Antibody Fv variants against a bacterial polymerase nucleotidyl transferase domain-containing protein

Target (residues written without a prefix): MIVKLNIDKNKLDKFCKENNIKKLSFFGSILTDKFTDASDIDILVEFKKDHKPGFLGMAKMERELSEFLNIKIDLKTIEELSQHIRESIVQEAEVKYG

Starting Fv (heavy chain H: and light chain L:, each numbered sequentially): VH: EVQLVESGGGLVQPGGSLRLSCAASGFTINGRFMHWVRQAPGKGLEWVASINLIGDKTYYADSVKGRFTISADTSKNTAYLQMNSLRAEDTAVYYCARFQRTASGYSAYWGQGTLVTVSS VL: DIQMTQSPSSLSASVGDRVTITCRASQSIGVEVAWYQQKPGKAPKLLIYSATILQSGVPSRFSGSRSGTDFTLTISSLQPEDFATYYCQQIGNPHRTFGQGTKVEIK

Computed backbone of the complex, before any changes:
Amino acid sequence: MIVKLNIDKNKLDKFCKENNIKKLSFFGSILTDKFTDASDIDILVEFKKDHKPGFLGMAKMERELSEFLNIKIDLKTIEELSQHIRESIVQEAEVKYG
Amino acid sequence: EVQLVESGGGLVQPGGSLRLSCAASGFTINGRFMHWVRQAPGKGLEWVASINLIGDKTYYADSVKGRFTISADTSKNTAYLQMNSLRAEDTAVYYCARFQRTASGYSAYWGQGTLVTVSS
Amino acid sequence: DIQMTQSPSSLSASVGDRVTITCRASQSIGVEVAWYQQKPGKAPKLLIYSATILQSGVPSRFSGSRSGTDFTLTISSLQPEDFATYYCQQIGNPHRTFGQGTKVEIK
């Protein structure tokens, strides 16, 4: 599925570079028939080696990305995903940066 | 400011057709959902159709499925409701709406509505 | 479709009364309910989303609650401007169905 969210490519690229993001993808309900405009948008992020932020840094990025996209964002790393579904989520995720 | 302006309502014979328009301003409909909700005289709100412009999907109430088609022209920032095989029970004020969960809350914008009367 | 059964269909109340309106979903939808107020000749106005969260600019006398698939809108002290029709809407799947509505009339 191709996510057609109105994303300023230059802003997204700048955001990712500034936050040391290696790869940014959509996953979860946005890729399914269950997604609604009341849903959060799940975003999977991978950081460059040795550049992982702490919990406060993740929360800041989540708020900034939510404001930038004007949609409620749920930002996750691969390590935060349940091991039972991790491989499947990564395989099905739709890459937008990296 | 966000505005939604419906147009295209009017009087039409049973079995006829009508196309409603919802012109959006203050936001870009591409990458959003757009909705049509109707209200018959003296009755409640009835969801009619939605278009998910994120995933190119459409959804219809059972009462209109097969007769109504929701669409959008993102270059004109406008959503449409094509209504075919109209029946007396389709008589209503038709609203377009945009809803969106945001970081700070939930936004809900409605148009003013356009009246469709199906009468012989 | 998820059916939203709203009750009562109408009620009469006086200014200052506590008013309670209920809505039952036909299946589990979590907290994904919105409540709207509609005055004659006007488009609906959002009051509550996610079952309990008050929309910005809505008076604090309005509140929402949930118990399982039962959802409640409460007006703690009815004001003259609150005479209107109220609707619940499920917002947890794309078929955005509404309850039948509750007309709140002055006694």
């Amino acid at each position: 599925m191709i996510v057609k969210l109105n994303i300023d490519k230059n802003k997204l690229d700048k955001f990712c570079k500034e936050n040391n993001i290696k790869k940014l993808s959509f996953f979860g309900s946005i890729l399914t028939d269950k997604f609604t405009d009341a849903s959060d948008i799940d975003i999977l992020v991978e950081f460059k080696k040795d550049h992982k932020p702490g919990f406060l840094g993740m929360a800041k990025m989540e708020r900034e990305l939510s404001e930038f996209l004007n949609i409620k964002i749920d930002l996750k790393t691969i390590e935060e995903l349940s091991q039972h579904i991790r491989e499947s989520i990564v395989q099905e995720a739709e890459v937008k940066y990296g | 400011e966000v505005q939604l302006v419906e147009s295209g309502g009017g009087l039409v014979q049973p079995g006829g057709s009508l196309r409603l328009s919802c012109a959006a301003s203050g936001f870009t409909i591409n990458g959003r959902f757009m909705h049509w909700v109707r209200q018959a005289p003296g009755k409640g709100l009835e969801w009619v159709a939605s278009i998910n412009l994120i995933g190119d999907k459409t959804y219809y109430a059972d009462s209109v499925k097969g007769r109504f088609t929701i669409s959008a022209d993102t270059s004109k920032n406008t959503a449409y409701l094509q209504m075919n095989s109209l029946r007396a029970e389709d008589t209503a004020v038709y609203y377009c709406a945009r809803f969106q969960r945001t970081a700070s809350g939930y936004s809900a914008y409605w148009g003013q509505g356009t009246l469709v009367t199906v009468s012989s | 479709d998820i059916q939203m059964t709203q009750s009562p269909s109408s009620l009469s109340a006086s200014v200052g009364d506590r008013v309670t309106i209920t809505c039952r979903a036909s299946q589990s939808i979590g907290v994904e309910v919105a409540w709207y107020q509609q005055k004659p000749g006007k488009a609906p106005k959002l009051l509550i989303y996610s079952a309990t969260i008050l929309q910005s600019g809505v008076p604090s006398r309005f509140s929402g609650s949930r118990s399982g698939t039962d959802f409640t809108l409460t007006i703690s002290s009815l004001q003259p401007e609150d005479f209107a029709t109220y609707y619940c809407q499920q917002i947890g799947n794309p078929h955005r169905t509404f309850g039948q509505g509750t007309k709140v009339e002055i006694k």

All structures and outcomes here are computed predictions, not measurements.

1. The first variant carries H:R32A and H:H35W, and its predicted affinity for the target falls. In the starting design, both residues sit in CDR-H1, where H:R32 rests against target I71 and H:H35 hydrogen-bonds to target D37. The variant cannot be placed reliably, so its contacts are unknown. Alanine may be too short to reach I71, and tryptophan too bulky beside D37.

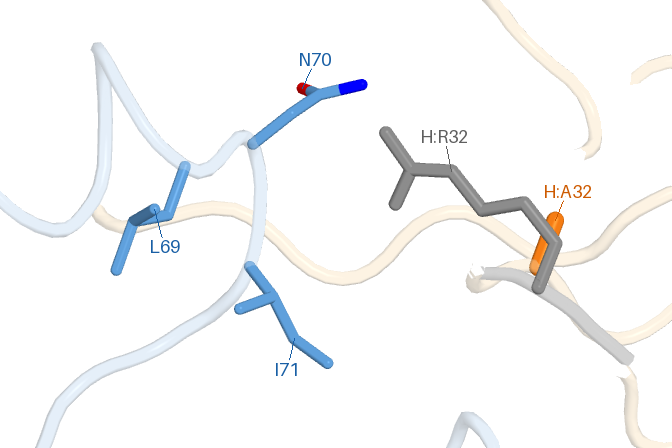
H:R32A near target L69, N70 and I71, with the old side chain in gray, the new one in orange and target residues in blue. Here and below, any dashes link polar atoms that lie close in one sampled model; the text goes by what most predictions agree on, which may be fewer bonds.

2. As I read the prediction, H:R32S with H:I54R is a loss for binding. H:I54, in CDR-H2, pairs its backbone with K4 and lays its side chain against L5, I30 and F35. No dependable binding geometry emerges for the variant. A long, charged arginine seems ill suited to that hydrophobic patch, although shortening H:R32 could also be responsible.

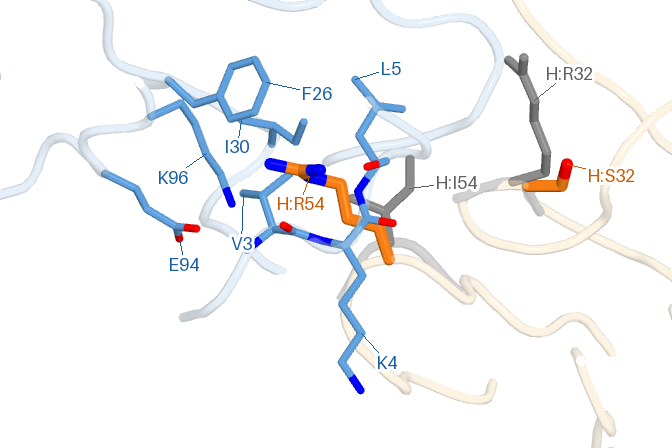
H:I54R and H:R32S laid onto the earlier design's pose, with target residues including K4, L5 and I30.

3. In the calculation, H:H35K with L:E32S appears to compromise binding. L:E32, in CDR-L1, only grazes A38, whereas H:H35 holds D37. Lysine could in principle pair with that aspartate, yet the model settles on no clear arrangement. I suspect that histidine's shape matters more than added charge, but the replacements are not tested apart.

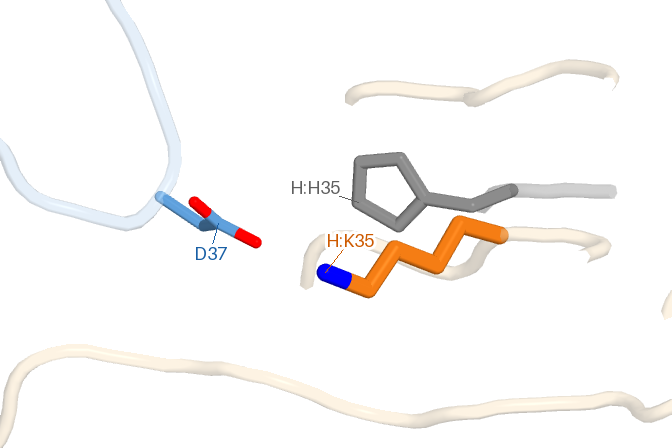
H:H35K beside target D37.

4. With H:G31F and H:Q100M, modelled affinity drops. H:G31, in CDR-H1, lies at the edge of contact with K4, L5 and N6, and H:Q100, in CDR-H3, leans on I71. The variant's placement is uncertain. Methionine is a plausible neighbor for isoleucine, so a phenyl ring crowding the glycine's space seems the likelier problem.

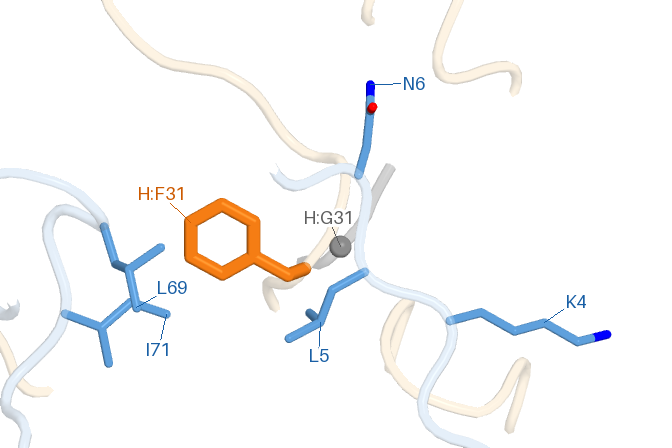
H:G31F with target K4, L5, N6, L69 and I71.

5. I read H:G31V with H:D56Q as a predicted loss for binding. H:D56, in CDR-H2, lies against K4 and forms a salt bridge with it, which neutral glutamine cannot do. Valine adds a branched side chain where glycine has none. Either could hurt, and the modelled complex is too uncertain to tell which. The starting design remains the best design so far.

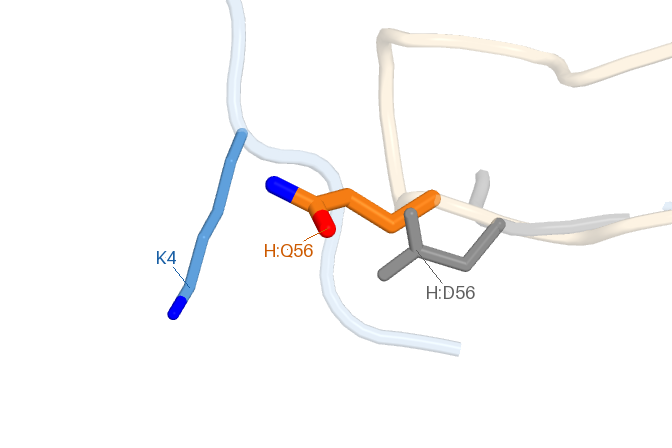
H:D56Q beside target K4.

6. By computation, H:G55R with H:A103P appears to boost binding greatly. H:G55, in CDR-H2, only brushes M1. The arginine reaches T32, hydrogen-bonds to the backbones of I30, L31 and T32, and forms a salt bridge with D33. Its guanidinium suits a spot where a helix gives way to a loop, likely exposing carbonyls beside an acid.

In CDR-H3, the faint contacts of H:A103 give way to a proline seated against S66, N70 and I71, which may also stiffen the loop. The credit cannot be divided, and both replacements are carried forward.

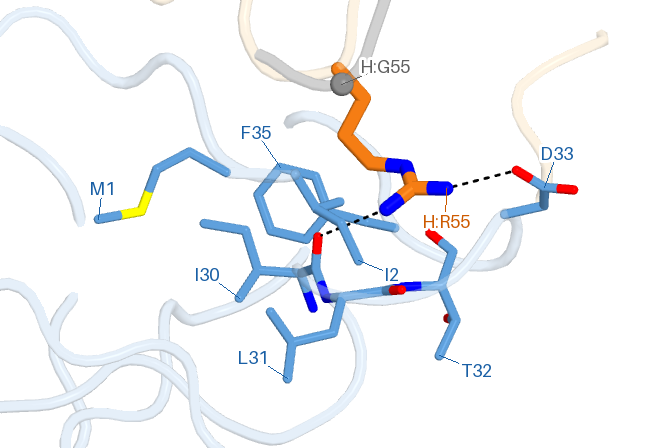
H:G55R with target residues including I30, L31, T32, D33 and F35.

7. H:F99I and L:G92Q modify the binder next, and its expected affinity falls. Position H:99, in CDR-H3, stays marginal to D37. Position L:92, in CDR-L3, still skims T36 but no longer K34. Elsewhere, H:R101 gains a hydrogen bond to the A38 backbone, while H:R32 loses its contact with I71. The replacements may shift the loops that support the interface.

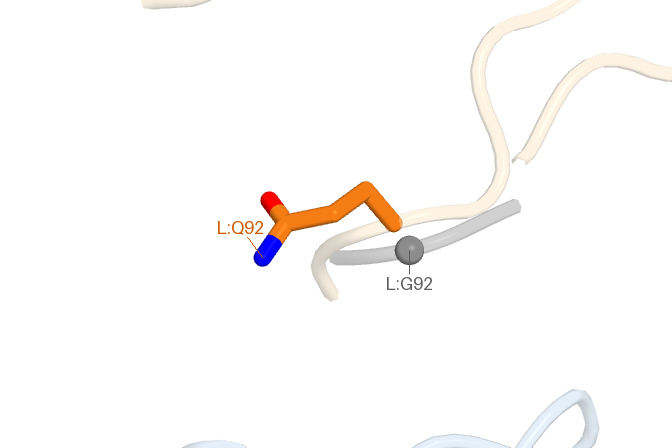
L:G92Q, with no target residue close enough to be drawn.

8. As I see the model, H:G31A with L:N93T is a setback for binding. Alanine makes firmer contact with L5 and N6 than glycine does, and position L:93, in CDR-L3, remains peripheral to T36. However, H:R32 loses the hydrogen bond it makes to the L69 backbone in the best design so far. Even a methyl group at H:31 may displace its neighbor.

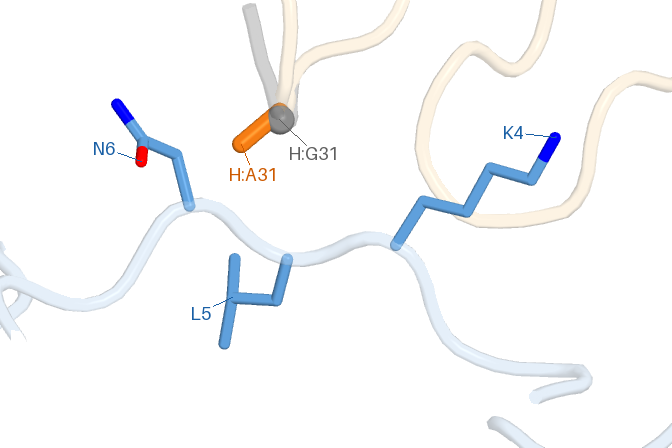
H:G31A beside target K4, L5 and N6.

9. According to the prediction, H:I54V with L:I29V appears to improve binding. H:V54 keeps the backbone pairing with K4 and the contacts with L5, I30 and F35. Neither residue at L:29, in CDR-L1, touches the target consistently. Valine preserves hydrophobic, branched character and may fit more easily, but the contacts do not explain the gain. This variant becomes the best design so far.

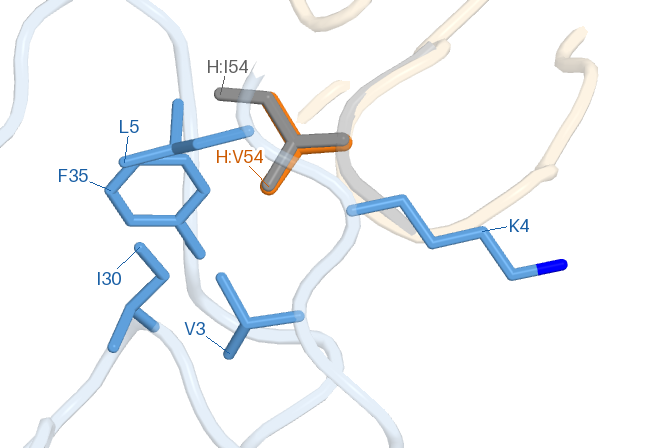
H:I54V with target V3, K4, L5, I30 and F35.

10. When L:G30D and L:I91A are introduced, computed affinity rises. Position L:30, in CDR-L1, has no persistent target contact before or after. In CDR-L3, L:I91 rests on A38, whereas L:A91 instead hydrogen-bonds through its backbone to T36. The smaller side chain may let the loop approach more closely, though an indirect contribution from L:D30 remains possible. Both replacements are kept.

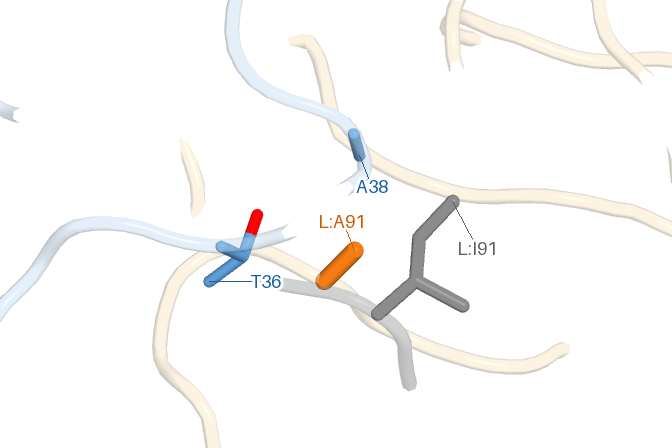
L:I91A near target T36 and A38.

11. I take H:R55H with H:Y106W to be a loss for predicted binding. In the best design so far, H:R55 also lies against I2, L31 and F35. Histidine touches M1 and F35 and keeps the hydrogen bond to I30, but gives up those to L31 and T32 and the D33 salt bridge. It probably lacks the reach and charge.

In CDR-H3, H:W106 adds D37 to the tyrosine's contact with A38. Meanwhile, H:V54 loses L5, and L:A91 loses its bond to T36.

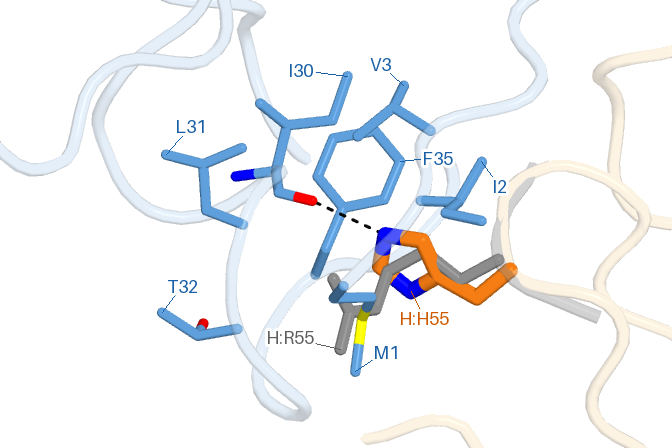
H:R55H with target residues including M1, I30, L31, T32 and F35.

12. In the model, H:G31S with L:G92K appears to compromise binding severely. Serine hydrogen-bonds to the backbones of K4 and N6 and lies against L5 and N6, but H:V54 loses its contact with L5. L:K92, like glycine, only skims K34 and T36. The contacts hardly account for so large a drop. Both glycines may permit close approach or backbone shapes that other residues disfavor.

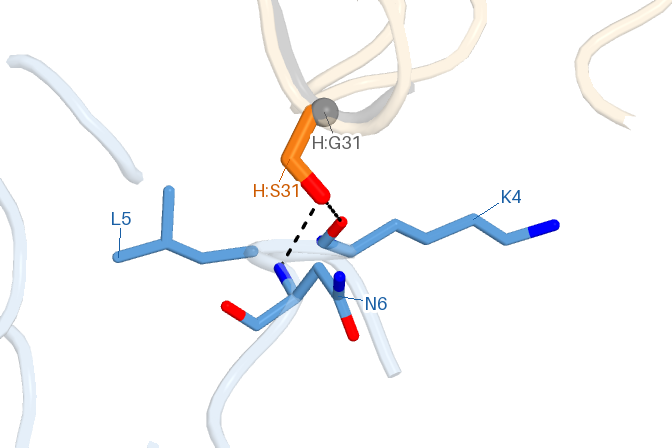
H:G31S beside target K4, L5 and N6.

13. The binder is altered by H:H35Q and H:R55E, and its predicted affinity falls sharply. No trustworthy placement on the target remains. Glutamate cannot donate arginine's hydrogen bonds and would bring negative charge toward D33. Glutamine can donate a hydrogen bond, but may not reproduce histidine's geometry at D37.

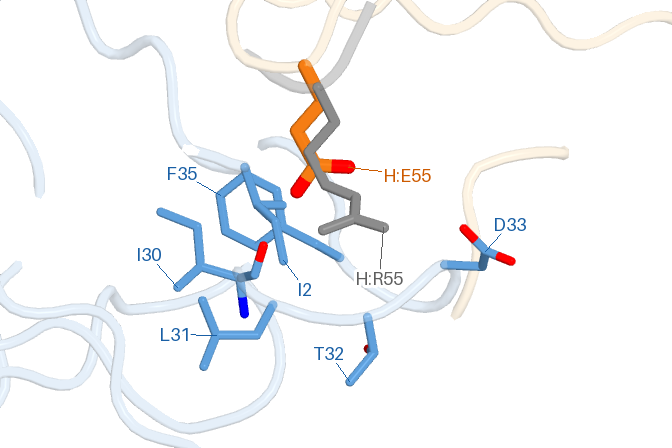
H:R55E laid onto the earlier design's pose, with target residues including I30, L31, T32 and D33.

14. On my reading, H:R55Y with H:K57I is a large predicted loss for binding. Tyrosine contacts M1, V3, I30 and L31 and still hydrogen-bonds to the I30 and L31 backbones, but the T32 bond and D33 salt bridge disappear. H:K57, in CDR-H2, by now only grazes D33, and isoleucine makes no lasting contact.

H:V54 also loses L5 and I30, and H:N30 loses N6. The ring may push CDR-H2 out of position, while the pair removes positive charge near D33.

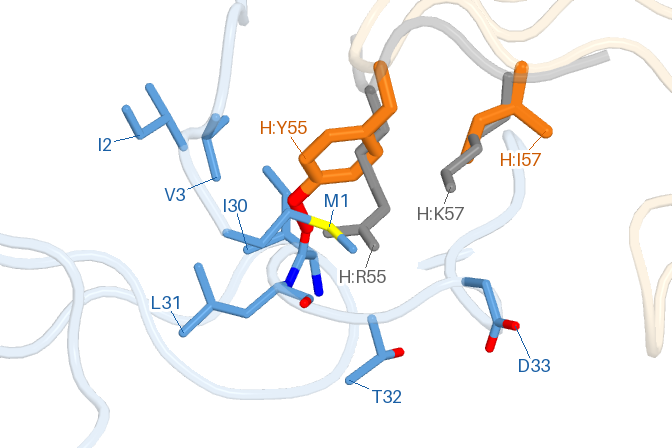
H:R55Y and H:K57I with target residues including M1, V3, I30, L31 and D33.

15. By the calculation, H:P103L with L:R96K appears to weaken binding greatly. Leucine keeps S66 but trades N70 and I71 for R63 and E67, charged neighbors less suited to a hydrophobic side chain. H:T102 picks up N70, and H:R55 loses its hydrogen bond to I30. In CDR-L3, L:K96 retains the salt bridge with D37. I suspect that CDR-H3 rearranges without its proline, although lysine may also hold D37 less well.

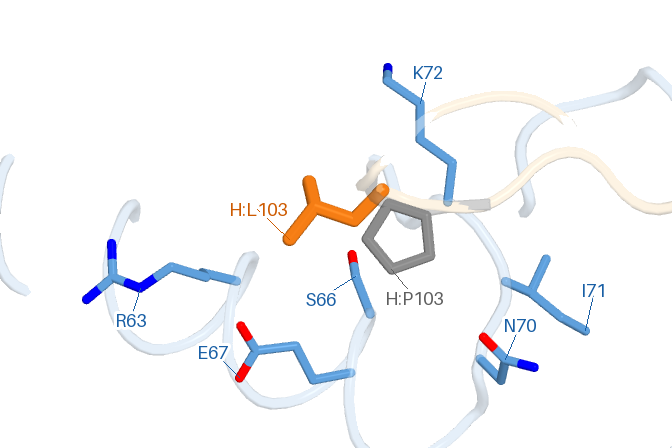
H:P103L with target R63, S66, E67, N70, I71 and K72.

The best design overall is variant 10, which carries H:I54V, H:G55R, H:A103P, L:I29V, L:G30D and L:I91A. Its interface is modelled with confidence, and it is predicted to bind far better than the starting design.

Final sequence: VH: EVQLVESGGGLVQPGGSLRLSCAASGFTINGRFMHWVRQAPGKGLEWVASINLVRDKTYYADSVKGRFTISADTSKNTAYLQMNSLRAEDTAVYYCARFQRTPSGYSAYWGQGTLVTVSS VL: DIQMTQSPSSLSASVGDRVTITCRASQSVDVEVAWYQQKPGKAPKLLIYSATILQSGVPSRFSGSRSGTDFTLTISSLQPEDFATYYCQQAGNPHRTFGQGTKVEIK

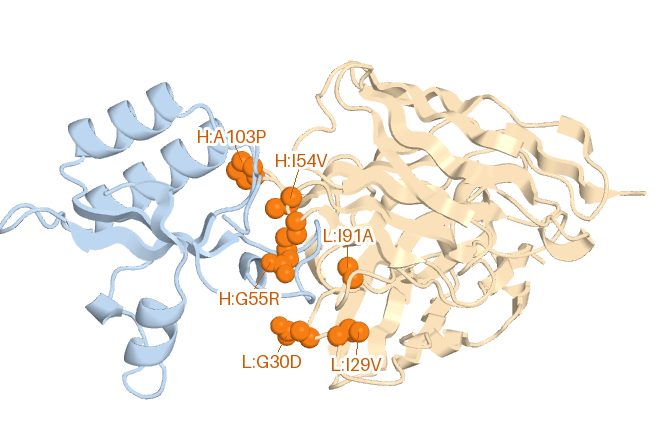
The whole final complex, with the target in pale blue, the binder in pale orange and side chains that differ from the start as orange spheres.

The predictions favor a binder that meets this target's acidic loop with well-placed hydrogen-bond donors and positive charges. H:R55 serves D33 and the backbone from I30 to T32, while H:H35 and L:R96 hold D37. H:R101 reaches D40 and pairs with the backbones of D37 and K72, despite lying near the like charge of K72. The target's K4 takes an acidic partner, H:D56.

Around these polar contacts, the predictions favor compact shapes: a small hydrophobic residue at H:54 for L5, I30 and F35, proline at H:103 for S66, N70 and I71, and alanine at L:91 beside T36. H:F33, H:Y106 and L:P94 cover the stretch from F35 to A38, and H:R32 engages L69 and I71.

Because every variant pairs its replacements, these preferences are inferences. The predictions argue against adding side chains at H:G31 or L:G92, shortening H:R32, placing arginine at H:54, neutralizing H:D56, or replacing H:H35, H:R55 or H:P103. They also caution against a new local contact that comes at the cost of established ones nearby.